# Mutations in a minibinder against a DUF2283 protein

The target is a bacterial DUF2283 domain-containing protein.

Target sequence: MATVTKPSTKTQQIIARVLDIGRQIAQLGNEDIWLSYDREADVLYVNFGNRQKATDTIALNEIGVLLRYQGKKLVGITVLEVSKRVKGEQG

Starting binder sequence: SSRIDEIAEEILEEMEKVNPKMLRKVRGMLKQQLQKVKNLAEAGLNPRTAYYSAKRVYQLTAWDMGSKRLKRVVDAKFEEVLALIQ

This is the structural model for those sequences.
């Protein structure tokens, strides 16, 4: 049996992207960060800290983002239409 | 108006009965997403991603509202929309 110690080219490309993403995530302050991408809905969930239950949600309609709060603490951001966002499309 | 528009208003009405303060915070976005479903379907484009996006906004809000009644009633309305766009 051949060894499977070297990942495929597709896997190598995914690793490179994950490393880039990881560097940017590490700069988002000092709390643990949890990400979940829902491809069916094209929605990205970003949760901060201990994944505390949100008690309030506020929509920022203009940028397609929902802010999730527990009390006054921002505990999550939900991003709609993630794949359709283009760098430099900021108005 | 289209049947999707009618169902969208029914969804908003059910949410308002449960928690009008919470609905006000997300009403615009939920309505925008449901309107995208209608517009894409009418243009002959694939509305499925917009459909699921709208459903996720609703599900997040319903979870915050903590209402089993809302889930039961509105899940059926989202299934009706899904049937119309398939």

All structures and effects described here come from a predictive model, and real binding may differ.

Round 1. D64G is predicted to bind far worse than the starting design. Asp64, on the binder's third helix, forms a hydrogen bond with the target's Thr57 and a salt bridge with its Arg68. Glycine can make neither side-chain interaction and tends to loosen helices, and the model no longer places the binder with confidence.

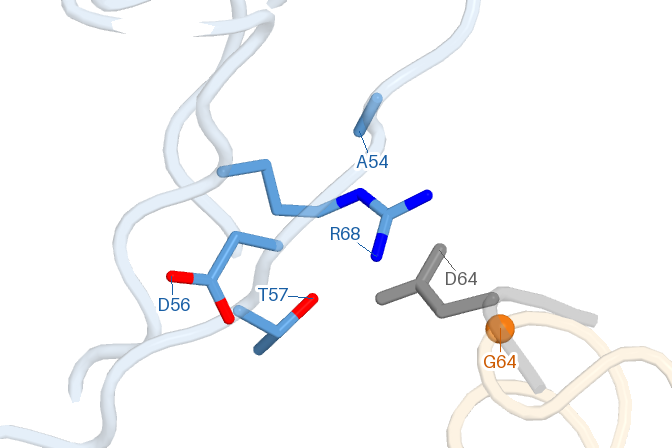
D64G beside target Ala54, Asp56, Thr57 and Arg68, with the variant overlaid on the earlier pose, the old side chain in gray, the new in orange and target residues in blue. In every panel, a dashed line is a polar contact in that particular model; the discussion ignores those that don't recur across predictions.

Round 2. For K25Q/D64S, the predicted effect is strongly negative. Lys25, on the binder's second helix, pairs with target Asp56 and makes a backbone-to-backbone hydrogen bond with Ala59. Both mutations remove a charge used in a salt bridge, and no reliable binding position emerges. Their separate costs cannot be read from this round.

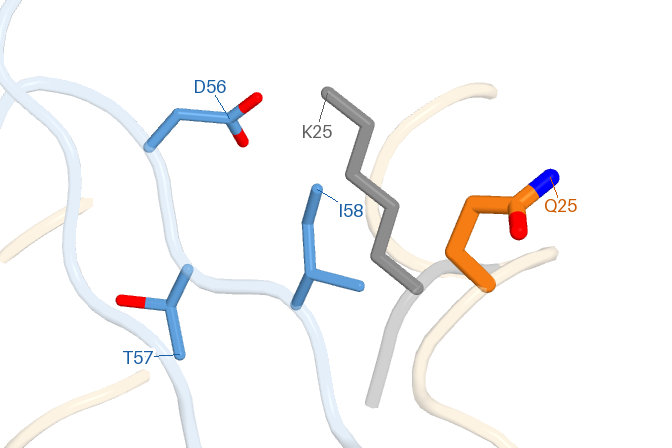
K25Q near target Asp56, Thr57 and Ile58, overlaid on the earlier pose.

Round 3. V26T leaves predicted binding essentially unchanged. Valine and threonine have similar branched shapes, and either rests against target Thr57 from the second helix. The added hydroxyl appears to be tolerated without contributing anything.

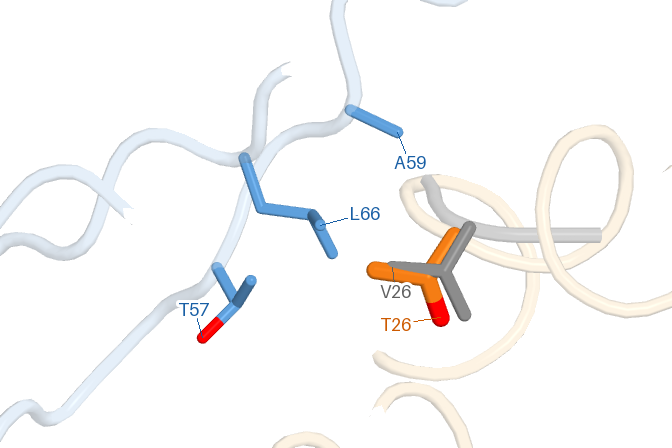
V26T with target Thr57, Ala59 and Leu66.

Round 4. V57W is predicted to bind much worse. Like the valine it replaces on the third helix, tryptophan meets the target's hydrophobic Leu66 and Leu80. Binder Met29, however, loses both leucines and its hydrogen bond to Asn61. The bulky ring probably crowds the methionine out, at a cost that new contacts near target Ala54 and Thr55 do not repay.

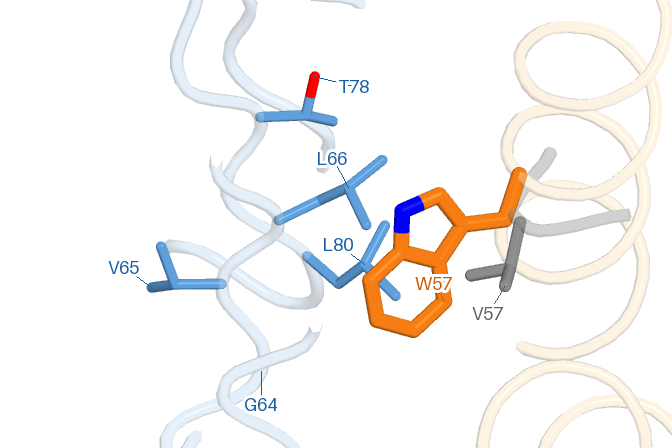
V57W among target Gly64, Val65, Leu66, Thr78 and Leu80.

Round 5. The predicted effect of S53N is neutral. Binder Ser53 only grazes target Ala41, Val43 and Leu80, whereas asparagine reaches the Ala41 backbone with a hydrogen bond and lies against Leu80. The contacts alone do not explain why this brings no gain.

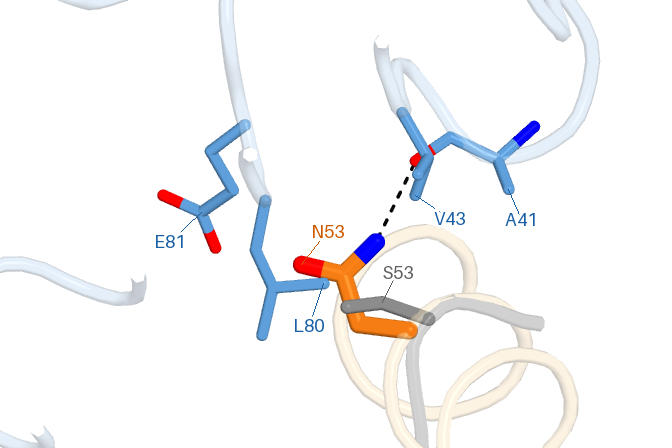
S53N with target Ala41, Val43, Leu80 and Glu81.

Round 6. T49H/Y52F is predicted to bind better and becomes the incumbent. Both positions face a target loop from the third helix. Histidine contacts target Asp42 where threonine met Ala41, while phenylalanine keeps the tyrosine's packing on Glu40 and Ala41 without the hydroxyl. Farther off, binder Met22 gains target Thr55, and Trp63 gains Arg51 and Gln52. Neither mutation can be credited alone.

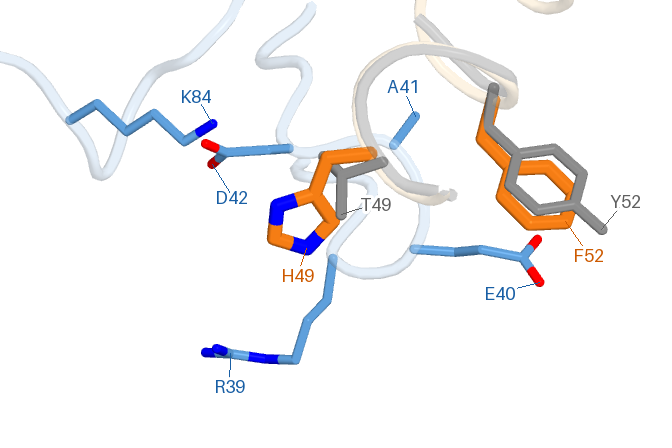
T49H/Y52F along target Arg39, Glu40, Ala41, Asp42 and Lys84.

Round 7. With S53R the predicted effect is positive, and the mutation joins the incumbent. Where serine made only glancing contact, arginine lies along target Leu80 and Glu81 and forms a salt bridge with the glutamate. Its length and charge plausibly outweigh the nearness of the target's positive Lys84 and some loosening around binder Met29 and Gln33.

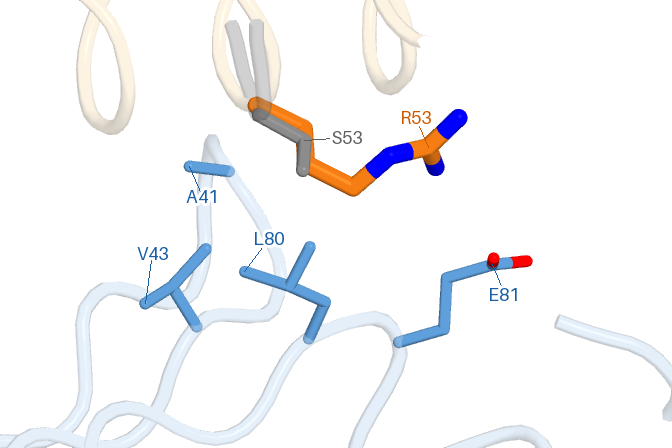
S53R with target Ala41, Val43, Leu80 and Glu81.

Round 8. H49E/F52R is predicted to bind about as well as the incumbent. The binder's new arginine keeps the packing on target Glu40 and Ala41 and adds salt bridges to Asp38 and Glu40. The glutamate pairs with target Lys84, but sits near the like-charged Asp42 and gives up the hydrogen bond that His49 now makes to the Glu40 backbone. Gains and costs may cancel, and the pair is not kept.

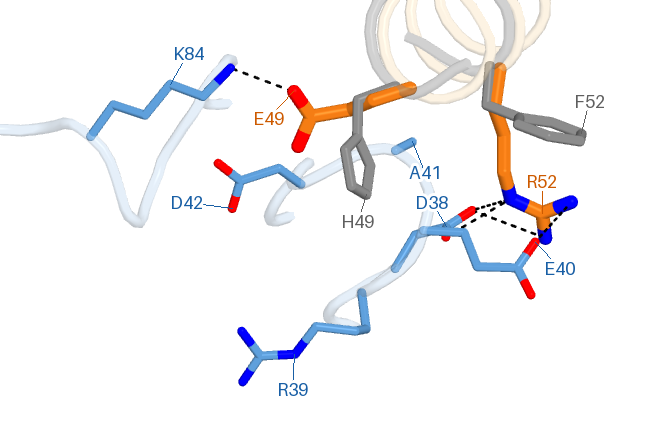
H49E/F52R near target Asp38, Glu40, Ala41, Asp42 and Lys84.

Round 9. H49T, which restores the original residue, is predicted to bind better and is carried forward. Threonine trades the hydrogen bond to the target's Glu40 backbone for packing on Ala41. Binder Arg53 also reaches target Val43, and Arg56 regains a salt bridge with Glu40. The smaller side chain may let the helix settle against this loop. The incumbent now holds Y52F/S53R.

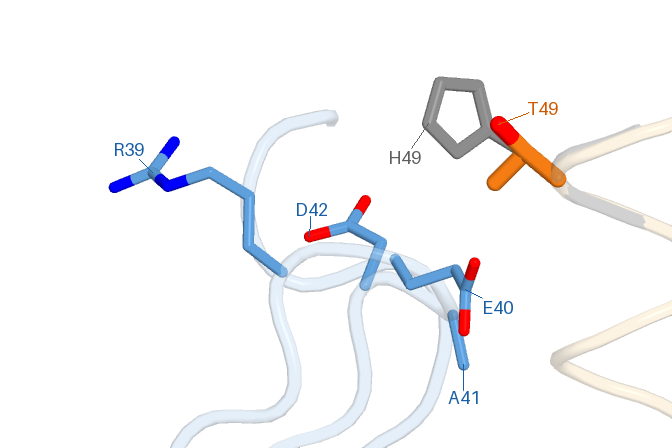
H49T beside target Arg39, Glu40, Ala41 and Asp42.

Round 10. F52M makes no appreciable difference to predicted binding. Methionine covers target Glu40 and Ala41 as phenylalanine does, although binder Arg56 loses its pairing with Glu40. An aromatic ring seems unnecessary here, but the incumbent keeps it.

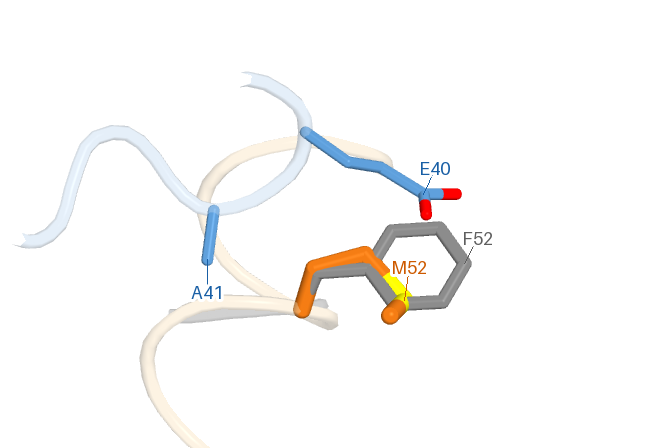
F52M against target Glu40 and Ala41.

Round 11. D64E is predicted to bind worse. In the incumbent, Asp64 engages target Thr57 and Arg68 and also hydrogen-bonds to the Ala54 backbone. Glutamate retains the Thr57 and Arg68 interactions but loses that backbone bond, and binder Met22 parts from target Thr55 and Thr57. The charge is preserved, so the extra methylene is the likely problem.

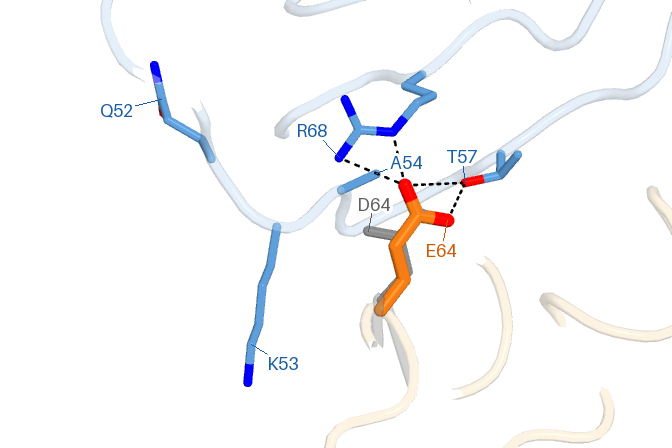
D64E with target Gln52, Lys53, Ala54, Thr57 and Arg68.

Round 12. The predicted effect of D64N is strongly negative. Asparagine is nearly the size of aspartate but has no charge to offer target Arg68, and the binder's placement becomes uncertain. Together with the glutamate result, this suggests that both charge and length matter, charge more so.

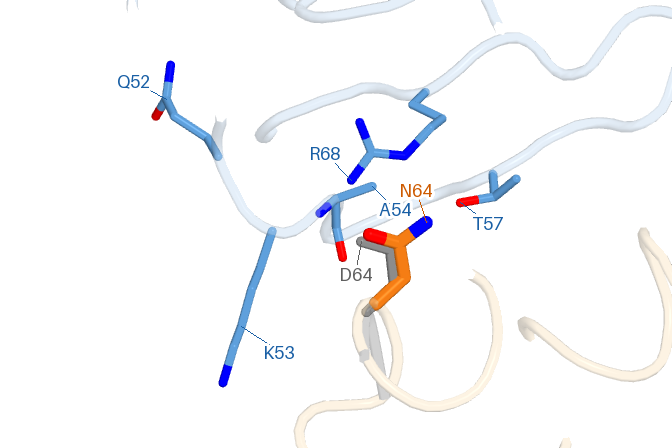
D64N overlaid on the earlier pose, near target Ala54, Thr57 and Arg68.

Round 13. R48E leaves predicted binding about where it was. Binder Arg48 forms a salt bridge with target Glu40, whereas glutamate makes no lasting contact with the target. That pairing appears dispensable, perhaps because binder Arg56 also serves Glu40.

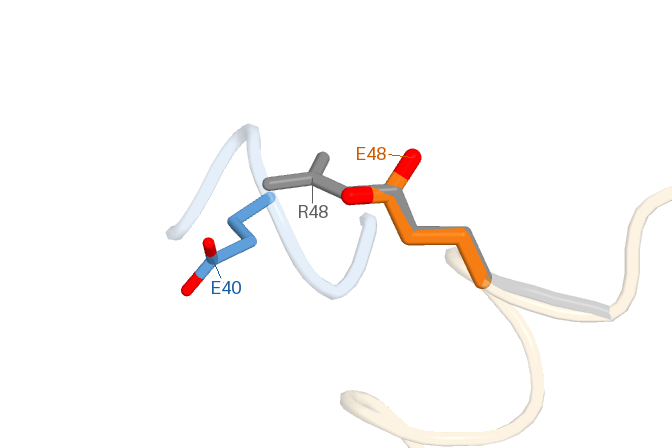
R48E opposite target Glu40.

Round 14. R53P/L60V is predicted to bind far worse. Proline touches target Ala41 in place of the arginine's Val43, Leu80 and Glu81, and its missing backbone NH may disturb the third helix. Valine, shorter than leucine, still meets target Arg68 but no longer Thr78. Either mutation, or both, could account for the drop.

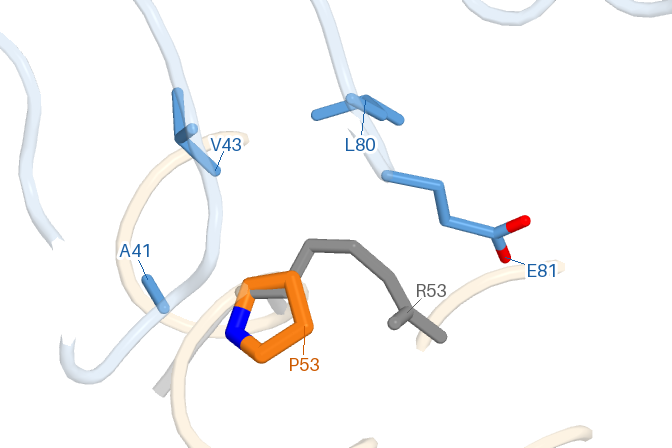
R53P with target Ala41, Val43, Leu80 and Glu81.

Round 15. D64S, now on its own, has a large negative predicted effect. Serine's short, neutral side chain seems unable to replace a carboxylate among target Ala54, Thr57 and Arg68, and the model cannot settle on an arrangement for the complex. This mutation could by itself explain round 2, which leaves the importance of binder Lys25 open.

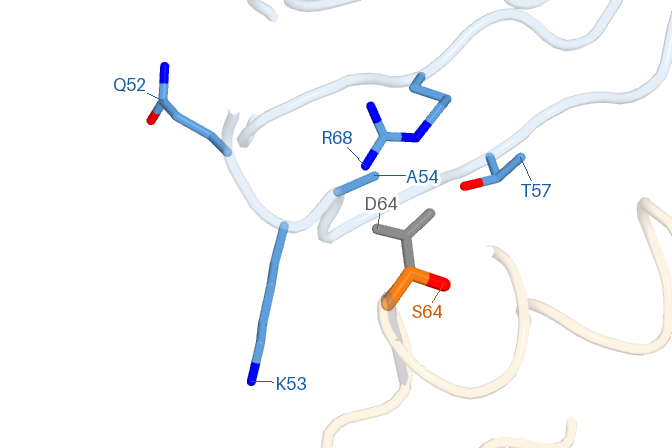
D64S overlaid on the earlier pose, near target Ala54, Thr57 and Arg68.

Round 16. G28E/M29E is predicted to bind worse. Binder position 28 only brushes target Asn61, before and after. Met29 spreads over target Ala59, Asn61, Gly64, Val65, Leu66 and Leu80, and glutamate keeps only Ala59. A charge facing this largely nonpolar patch is the likelier cause, though the paired mutations leave that unproven.

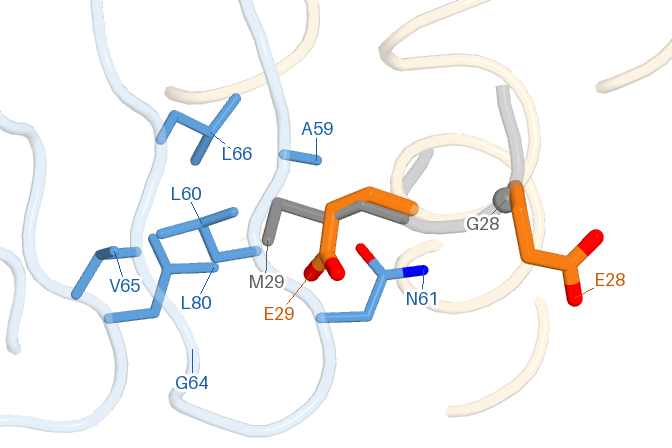
G28E/M29E near target Ala59, Asn61, Gly64, Val65, Leu66 and Leu80.

Round 17. For D64A, the predicted effect is sharply negative. Alanine barely reaches target Ala54 and Thr57, and the hydrogen bonds and the salt bridge to Arg68 disappear. Because alanine suits helices well, the result points to the missing carboxylate more than to a weakened helix.

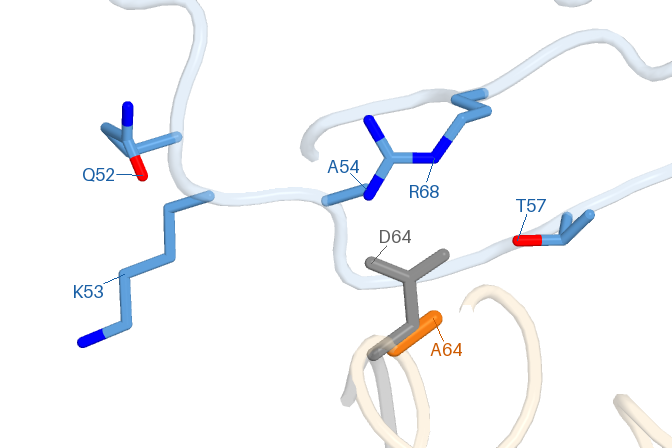
D64A with target Gln52, Lys53, Ala54, Thr57 and Arg68.

Round 18. M29L is predicted to bind much as the incumbent does. Leucine gives up target Gly64 and Val65 but holds Ala59, Asn61, Leu66 and Leu80. Covering the leucines with a nonpolar side chain seems to be enough, and Met29 stays.

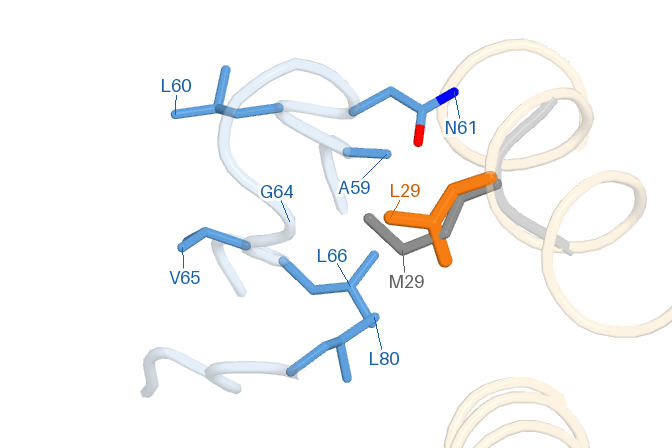
M29L near target Ala59, Asn61, Gly64, Val65, Leu66 and Leu80.

Round 19. Q33F/D64Q is predicted to bind far worse, with no dependable placement on the target. Binder Gln33 lies just within reach of target Leu80, and what phenylalanine does there cannot be judged. Glutamine at 64 removes the charge that pairs with target Arg68, which, judging by the other neutral replacements, could suffice to explain the loss.

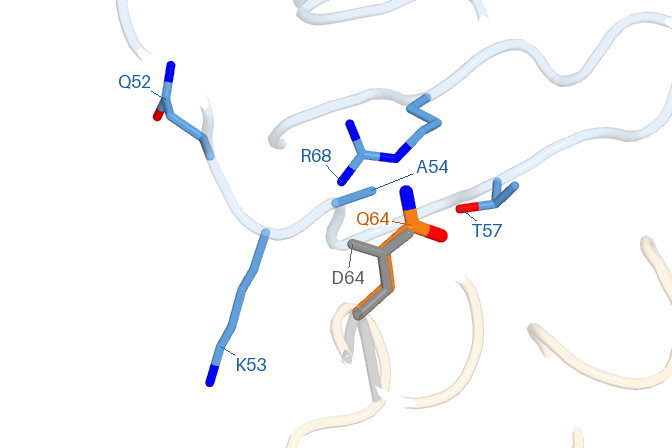
D64Q overlaid on the earlier pose, near target Ala54, Thr57 and Arg68.

The best design is the incumbent from round 9, which differs from the start by Y52F/S53R. It is predicted to bind far better than the starting design, and its interface is modelled with confidence.

Final binder sequence: SSRIDEIAEEILEEMEKVNPKMLRKVRGMLKQQLQKVKNLAEAGLNPRTAYFRAKRVYQLTAWDMGSKRLKRVVDAKFEEVLALIQ

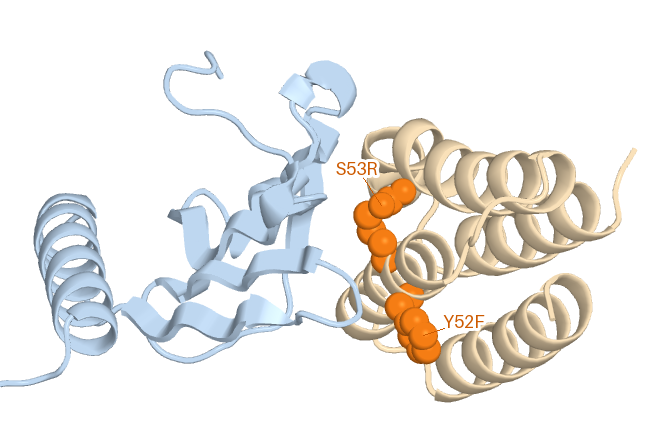
The final complex, with the target in pale blue, the binder in pale orange and the side chains that differ from the start as orange spheres.

The predictions favor, above all, aspartate at binder position 64, where a short, negatively charged side chain links the target's Ala54 backbone, Thr57 and Arg68. Glutamate is a poorer fit, and every variant with a neutral residue there fares far worse. Over target Leu66 and Leu80, they favor methionine or leucine at 29 with a compact valine at 57. Tryptophan at 57 is to be avoided, and probably a negative charge at 29.

At binder position 53, the model prefers arginine, long enough to span target Val43, Leu80 and Glu81, to serine, which asparagine only matches. Beside the target's Glu40 and Ala41, it favors threonine over histidine at 49 and accepts phenylalanine or methionine at 52. Proline at 53 combined with a shorter residue at 60 is best avoided, while positions 26 and 48 show some latitude. The binder's Lys25, Lys36 and Arg56 pair with target acids, and Met22, Leu60 and Trp63 add packing, but none of these is tested on its own.